# Designing a minibinder against a Bet v I/Major latex protein domain

A proline sits in a loop of our target, a Bet v I/Major latex protein domain-containing protein, with a valine on one side and a phenylalanine on the other. Facing it is a helical minibinder of 73 residues. Every structure and binding change discussed here is computed, and none is measured.

The target sequence: MTSVSIQIEVSSTFPADKVFKVFSDFDNVAPKVNPAVFKSIETVEGNGGVGTIKIFTFGDAVPFTSGKYKVDAIDTSNFSYNYSFFEGDCLMGILDSINHHIKVVPTDGGSIFKQTVIYNCKGSDKPSEDILKAEKEIYEKTYKAIEAHGAAHPDTY

The starting binder: MNPERVTRELGREIERISKDPRWLEYGRALIREAERNAGDERAFRRNVRKIEKFLPKAARHEARAAAAERAAQ

The two are predicted to dock like this:
Amino acid sequence: MTSVSIQIEVSSTFPADKVFKVFSDFDNVAPKVNPAVFKSIETVEGNGGVGTIKIFTFGDAVPFTSGKYKVDAIDTSNFSYNYSFFEGDCLMGILDSINHHIKVVPTDGGSIFKQTVIYNCKGSDKPSEDILKAEKEIYEKTYKAIEAHGAAHPDTY
Amino acid sequence: MNPERVTRELGREIERISKDPRWLEYGRALIREAERNAGDERAFRRNVRKIEKFLPKAARHEARAAAAERAAQ
Repeated sequence: MTSVSIQIEVSSTFPADKVFKVFSDFDNVAPKVNPAVFKSIETVEGNGGVGTIKIFTFGDAVPFTSGKYKVDAIDTSNFSYNYSFFEGDCLMGILDSINHHIKVVPTDGGSIFKQTVIYNCKGSDKPSEDILKAEKEIYEKTYKAIEAHGAAHPDTY
Repeated sequence: MNPERVTRELGREIERISKDPRWLEYGRALIREAERNAGDERAFRRNVRKIEKFLPKAARHEARAAAAERAAQ
């Protein structure tokens, strides 16, 4: 049983609560700011809390078509949000699941956005280093686009 | 239909269209999955449908990359 992971850390001048608030609205914001990756995100079970199941439809910038994920944990006091893909072609036929751990850490000058993505392999096959690098770049770009959206909408976030 | 011939033909299309190494790797994984299911008609048909959805998406990706390169010149 094998897992591989990538980690993203991006510094921000925005307070952690503002960053977390924008990311909590991911379903609405992501398709607006990066439709090439995020075509749509729809809730199919639950109300947004832990145990909620959503369908993620990917855009044309990635080879995947769709994935189904579950909200695993939310801790608004500590600005953390965990979810896992458990179904879909985003699993590439070689993964059991993909775990996402998001945390926003307050700093003196703003905050640090941290995201860990864990790819849990069915067997010995794993995503190539090229795929992991591309995924990391997508998540970094996504963070920046969502942060910019939050900055552009101060009355909402 | 002959699964070996179908996967060979689809594999050729993936190789012809997919210039981006990451998309090529994914396309090759789809072919390997179809090859593993060659003896299970229902599973194989599902694999073929996945590949058939992938191909036009890969072509659009390549068209966007080509347009972006021309705009940068």

The proline is target P63, and the binder approaches it with its second and third helices. Each candidate carries one mutation in the binder and is compared with the best design so far.

## Y to G at position 26

Problem: Binder Y26, in helix 2, rests against target P63, F64 and M92 and hydrogen-bonds to D89. Would Y to G at position 26 be a step backward?

Solution: Yes, predicted binding worsens sharply, and the binder has no reliable placement. Glycine probably leaves a gap against these nonpolar residues and may loosen the helix. Y26 stays.

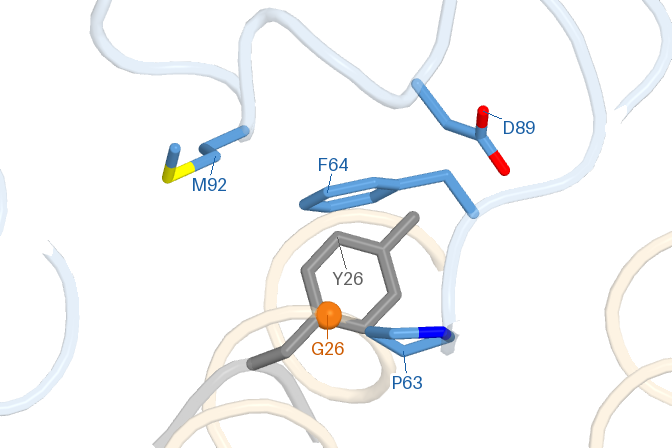
Y to G at position 26 beside P63, F64, D89 and M92, with the old side chain gray, the new one orange and target residues blue. These views use one predicted model apiece and draw its polar contacts as dashes; the discussion ignores those that don't recur across predictions.

## F to A at position 54

Problem: Binder F54, in helix 3, leans on target P63. Is F to A at position 54 better, worse or a tie?

Solution: Far worse, by prediction, with no dependable pose. Aromatic rings stack well on proline, and a methyl group is probably too small to substitute. F54 stays.

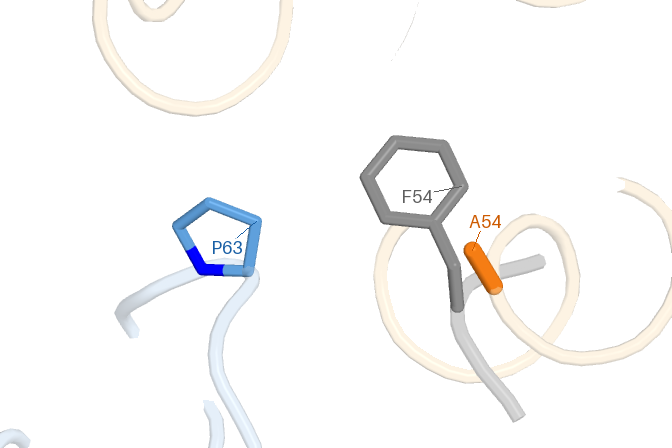
F to A at position 54, with target P63.

## Y to F at position 26

Problem: Return to binder Y26, with its ring against target P63, F64 and M92 and its hydrogen bond to D89. Is Y to F at position 26 worth making?

Solution: Probably, yes: a gain in binding is predicted. F26 keeps the packing and now simply rests against D89, while binder R64 gains a hydrogen bond to the backbone of target D60. Nonpolar bulk seems to matter here, and the hydroxyl may not have repaid the cost of shedding water. We carry F26 forward.

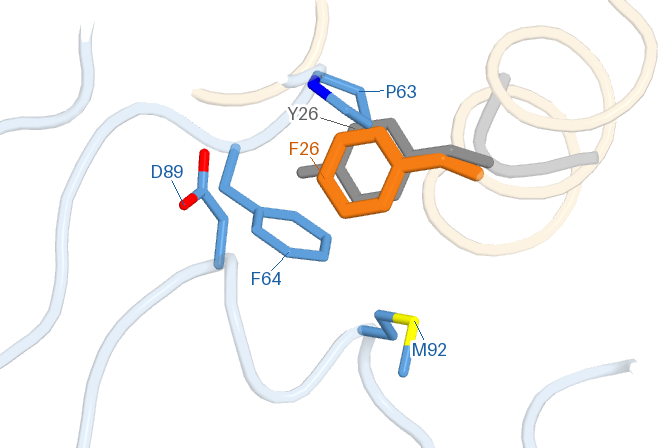
Y to F at position 26, with target P63, F64, D89 and M92.

## A to L at position 29

Problem: Binder A29, in helix 2, only grazes target M92. Would A to L at position 29 set us back?

Solution: No, it is a predicted step forward. L29 reaches both M92 and I94, although binder K57 slips off target P63. The longer side chain likely fills space that alanine left open. L29 joins the best design so far.

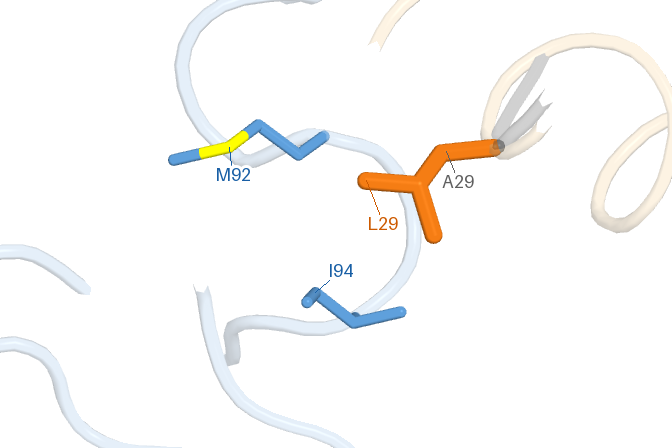
A to L at position 29, with target M92 and I94.

## L to Y at position 29

Problem: Binder L29 now lies against target M92 and I94. How would you tag L to Y at position 29: better, worse or tie?

Solution: Worse, in the prediction. Y29 touches M92 and G93 but misses I94. Binder R22 trades target A134 for P63 and a salt bridge with E135, and binder E25 loses its packing and backbone hydrogen bond with target S128. The ring may be large enough to displace the helix. We keep L29.

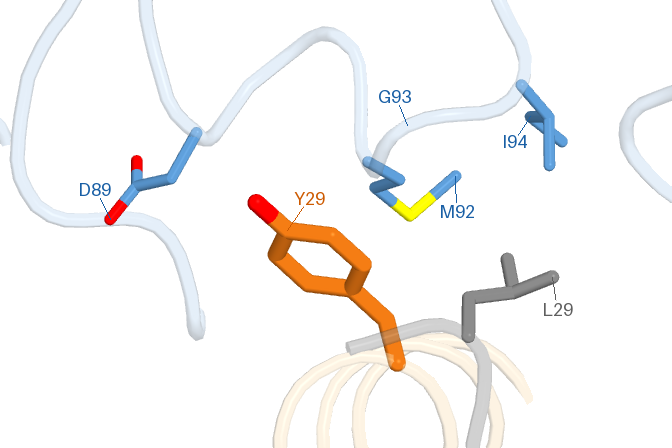
L to Y at position 29, with target D89, M92, G93 and I94.

## F to L at position 54

Problem: Binder F54 sets its ring against target P63. Is F to L at position 54 worth trying?

Solution: Probably not; binding is predicted to fall steeply. L54 still touches P63 and binder W23 picks up target D60, but binder E33 and R36 both lose target G93. The ring's size and flatness may help seat the whole binder. F54 remains.

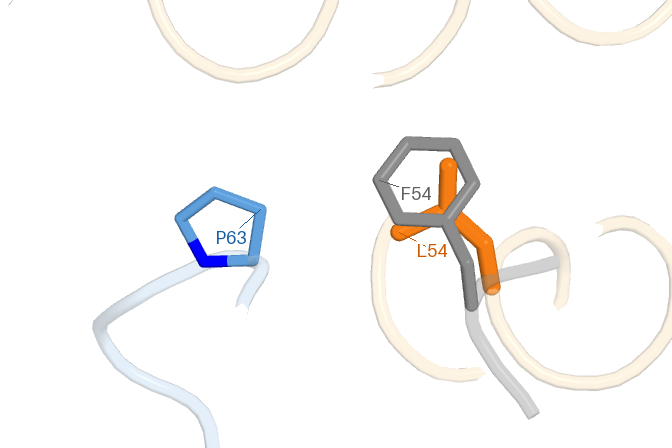
F to L at position 54, with target P63.

## W to Y at position 23

Problem: Binder W23, in helix 2, covers target A61, V62 and P63. Would W to Y at position 23 be a step backward?

Solution: Yes, a large one in predicted binding. Y23 keeps V62 and P63 and hydrogen-bonds to the backbone of D60 and V62, and binder K57 gains contacts, including a salt bridge with D60. Yet A61 is let go, binder F54 leaves P63, and binder R64 loses its backbone bond to D60. The new bonds apparently cannot replace tryptophan's broad surface. W23 stays.

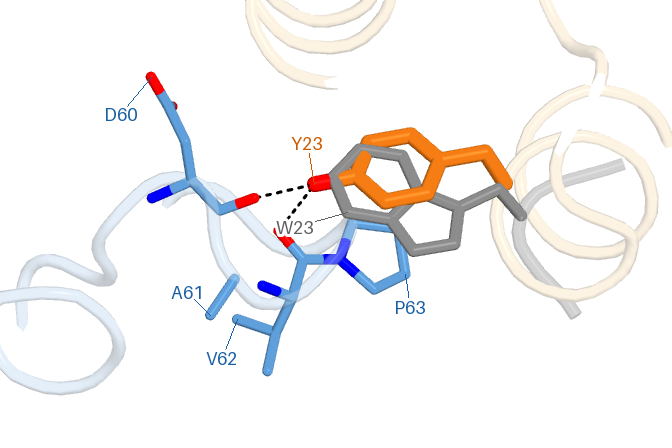
W to Y at position 23, with target D60, A61, V62 and P63.

## E to M at position 33

Problem: Binder E33, in helix 2, sits against target G93. Better, worse or tie for E to M at position 33?

Solution: Much worse, as modelled. M33 still touches G93. Binder R36 swaps its hydrogen bond to the G93 backbone for a salt bridge with target D125, binder W23 gains target D60, and binder F54 loses target P63. Glutamate may help orient R36, though the contacts do not fully explain so large a fall. We keep E33.

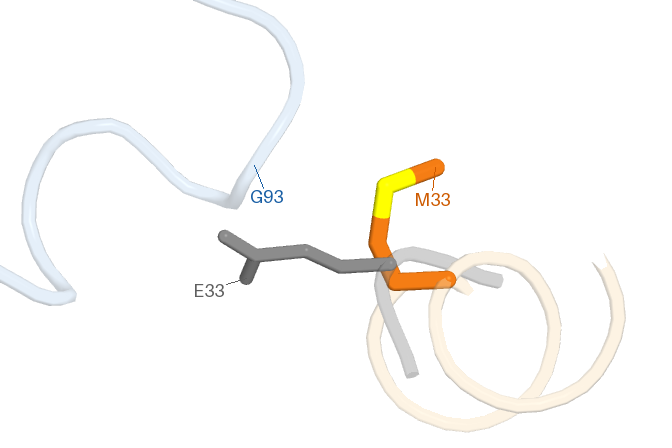
E to M at position 33, with target G93.

## A to V at position 65

Problem: Binder A65, in helix 3, has no lasting contact with the target. Is A to V at position 65 worthwhile?

Solution: Not for binding; little change is expected. V65 makes no lasting contact either, so its extra bulk presumably has nothing to meet. A65 stays.

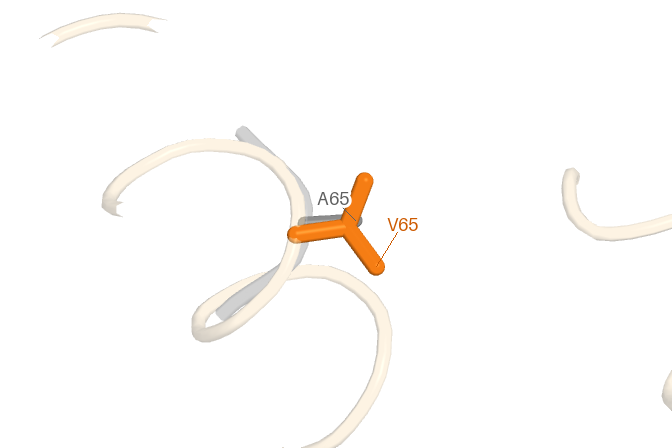
A to V at position 65, with no target residue near enough to draw.

## R to V at position 64

Problem: Binder R64, in helix 3, lies against target D60, forms a salt bridge with it and hydrogen-bonds to its backbone. Would R to V at position 64 lose ground?

Solution: Yes, predicted binding drops heavily, and the pose becomes uncertain. Short, uncharged valine can form neither bond with its side chain, which probably releases this end of the target's loop. R64 is retained.

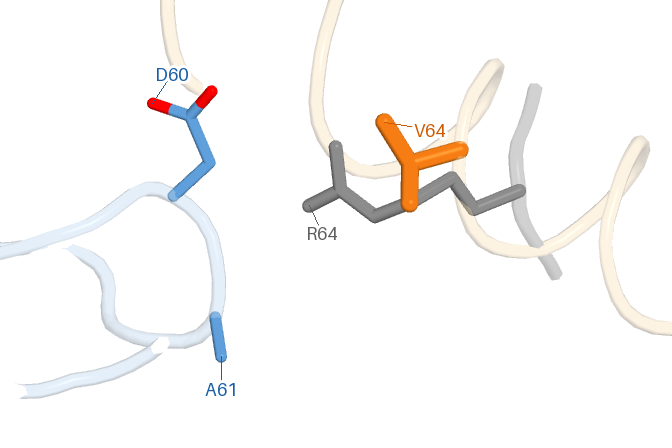
R to V at position 64, with target D60 and A61.

## W to I at position 23

Problem: Consider again binder W23, spread over target A61, V62 and P63. Which tag suits W to I at position 23: better, worse or tie?

Solution: Worse, by a wide predicted margin, with no trustworthy pose. Taken with the tyrosine result, this suggests that being nonpolar or aromatic is not enough without the breadth of the indole. W23 remains.

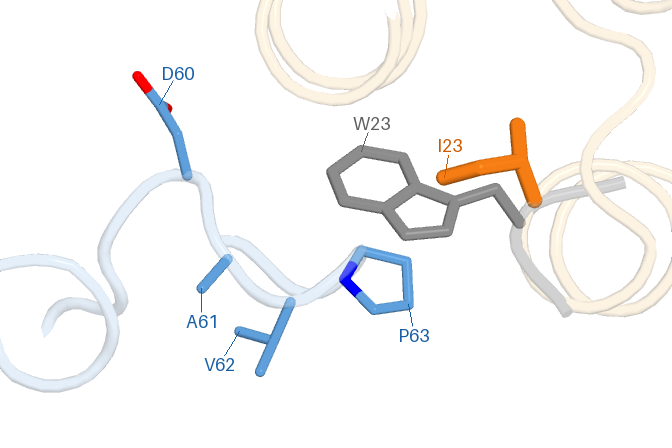
W to I at position 23, with target D60, A61, V62 and P63.

## F to E at position 54

Problem: Binder F54 offers target P63 a nonpolar face. Would F to E at position 54 pay off?

Solution: Probably not; a large loss of binding is predicted, and no convincing placement emerges. Like alanine and leucine, glutamate lacks the ring, and its charge is likely costly to bury beside proline. We keep F54.

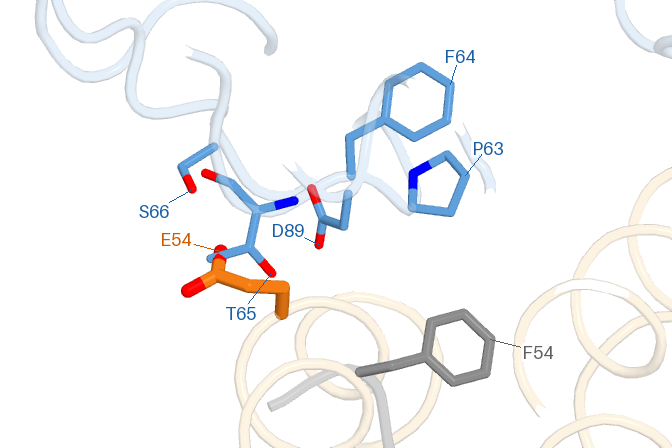
F to E at position 54, laid onto the earlier design's pose, with target P63, F64, T65, S66 and D89.

## R to Y at position 22

Problem: Binder R22, in helix 2, lies along D130, I131 and A134 of a target helix. Would R to Y at position 22 be a step backward?

Solution: No, predicted binding steps forward. Y22 keeps I131 and A134, adds P63, E135 and I138, and hydrogen-bonds to E135. Binder P21 takes over target D130, and binder W23 gains target D60. In exchange, binder F26 leaves target D89, and binder E25 loses its hydrogen bonds to target S128 and sits near the like-charged D130. The ring probably helps by bridging the target's loop and helix. Y22 is carried forward.

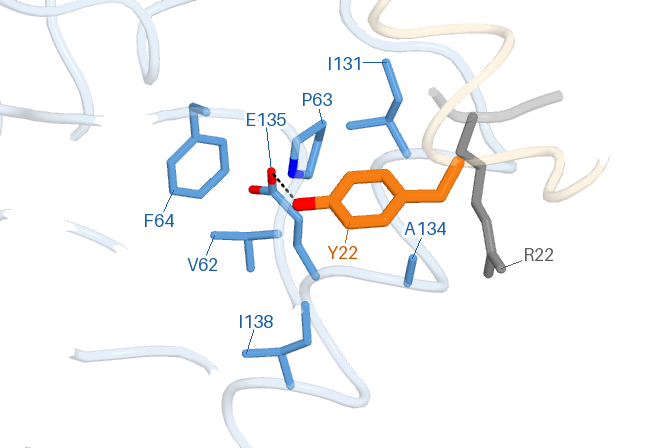
R to Y at position 22, with target V62, P63, F64, I131, A134, E135 and I138.

## E to Q at position 25

Problem: Binder E25, in helix 2, touches target S128 and I131, close to the negative charge of D130. Is E to Q at position 25 better, worse or a tie?

Solution: A predicted tie. Q25 removes the like-charge pairing and rests against S128, D130 and I131. Any repulsion was perhaps already softened by water. E25 stays.

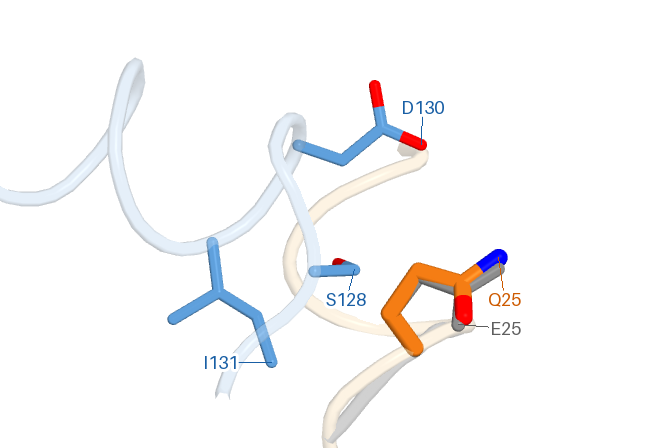
E to Q at position 25, with target S128, D130 and I131.

## L to N at position 29

Problem: Binder L29 still meets target M92 and I94. Is L to N at position 29 worth making?

Solution: Not for binding, which is expected to stay about level. N29 touches the same residues, while binder R32 loses its salt bridge with target D125. Since alanine and tyrosine both trail leucine, medium size may matter more here than hydrophobicity. We keep L29.

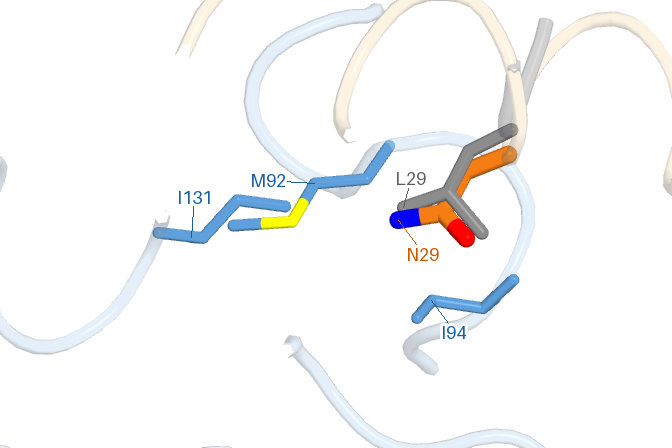
L to N at position 29, with target M92, I94 and I131.

## F to I at position 26

Problem: Binder F26 nestles against target P63, F64 and M92. Would F to I at position 26 set us back?

Solution: No, the prediction is more like standing still. I26 holds those contacts and adds I131, while binder K57 gains target D60 and binder W23 loses it. This position seems to need nonpolar bulk, with or without a ring. F26 stays.

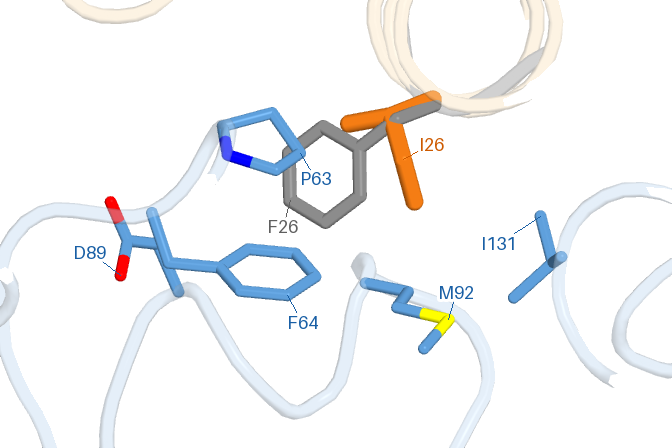
F to I at position 26, with target P63, F64, D89, M92 and I131.

## R to P at position 32

Problem: Binder R32, in helix 2, forms a salt bridge with target D125. Better, worse or tie for R to P at position 32?

Solution: A tie, as computed. P32 has no persistent target contact, so the bridge probably contributes little. Proline usually disrupts helices, and the contacts do not explain why it is tolerated here. R32 remains.

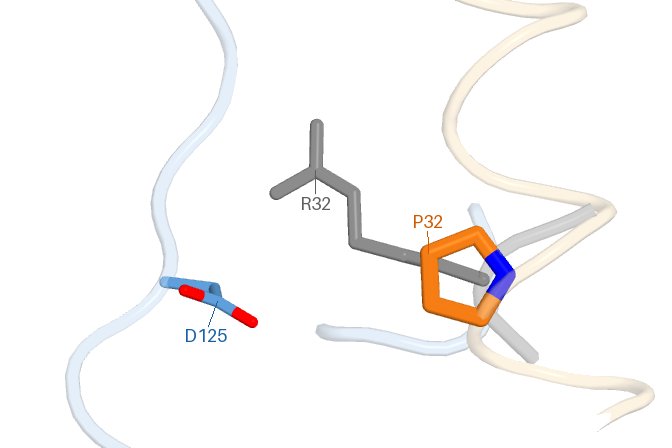
R to P at position 32, with target D125.

## The final design and what the target wants

The best design overall combines Y to F at position 26, A to L at position 29 and R to Y at position 22. Its predicted binding is far better than the starting binder's, and its interface is modelled with confidence.

The final sequence: MNPERVTRELGREIERISKDPYWLEFGRLLIREAERNAGDERAFRRNVRKIEKFLPKAARHEARAAAAERAAQ

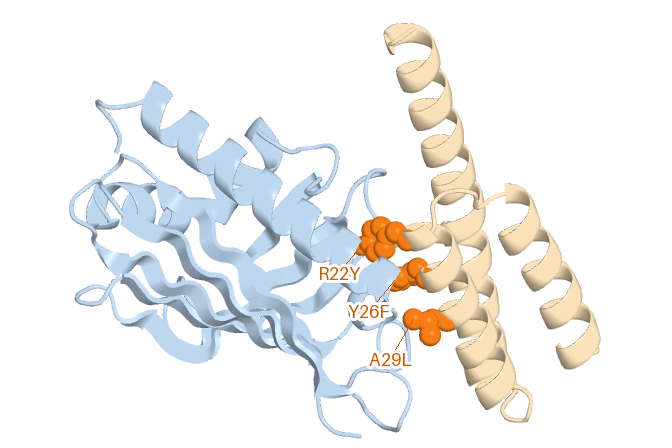
The final complex, with the target pale blue, the binder pale orange and side chains that differ from the start as orange spheres.

The predictions favor surrounding target P63 with large side chains. On the binder, that means tryptophan at 23, phenylalanine at 54, phenylalanine or isoleucine at 26, and a tyrosine at 22 that also reaches target I131, E135 and I138. They favor a medium-sized residue, leucine or asparagine, at 29 against target M92 and I94, along with arginine at 64 for target D60 and glutamate at 33 beside target G93.

Binder positions 25, 32 and 65 look tolerant of the mutations tried. The predictions argue against shrinking W23 or F54, emptying position 26, crowding position 29 with a ring, or replacing E33 or R64 with the nonpolar residues tested.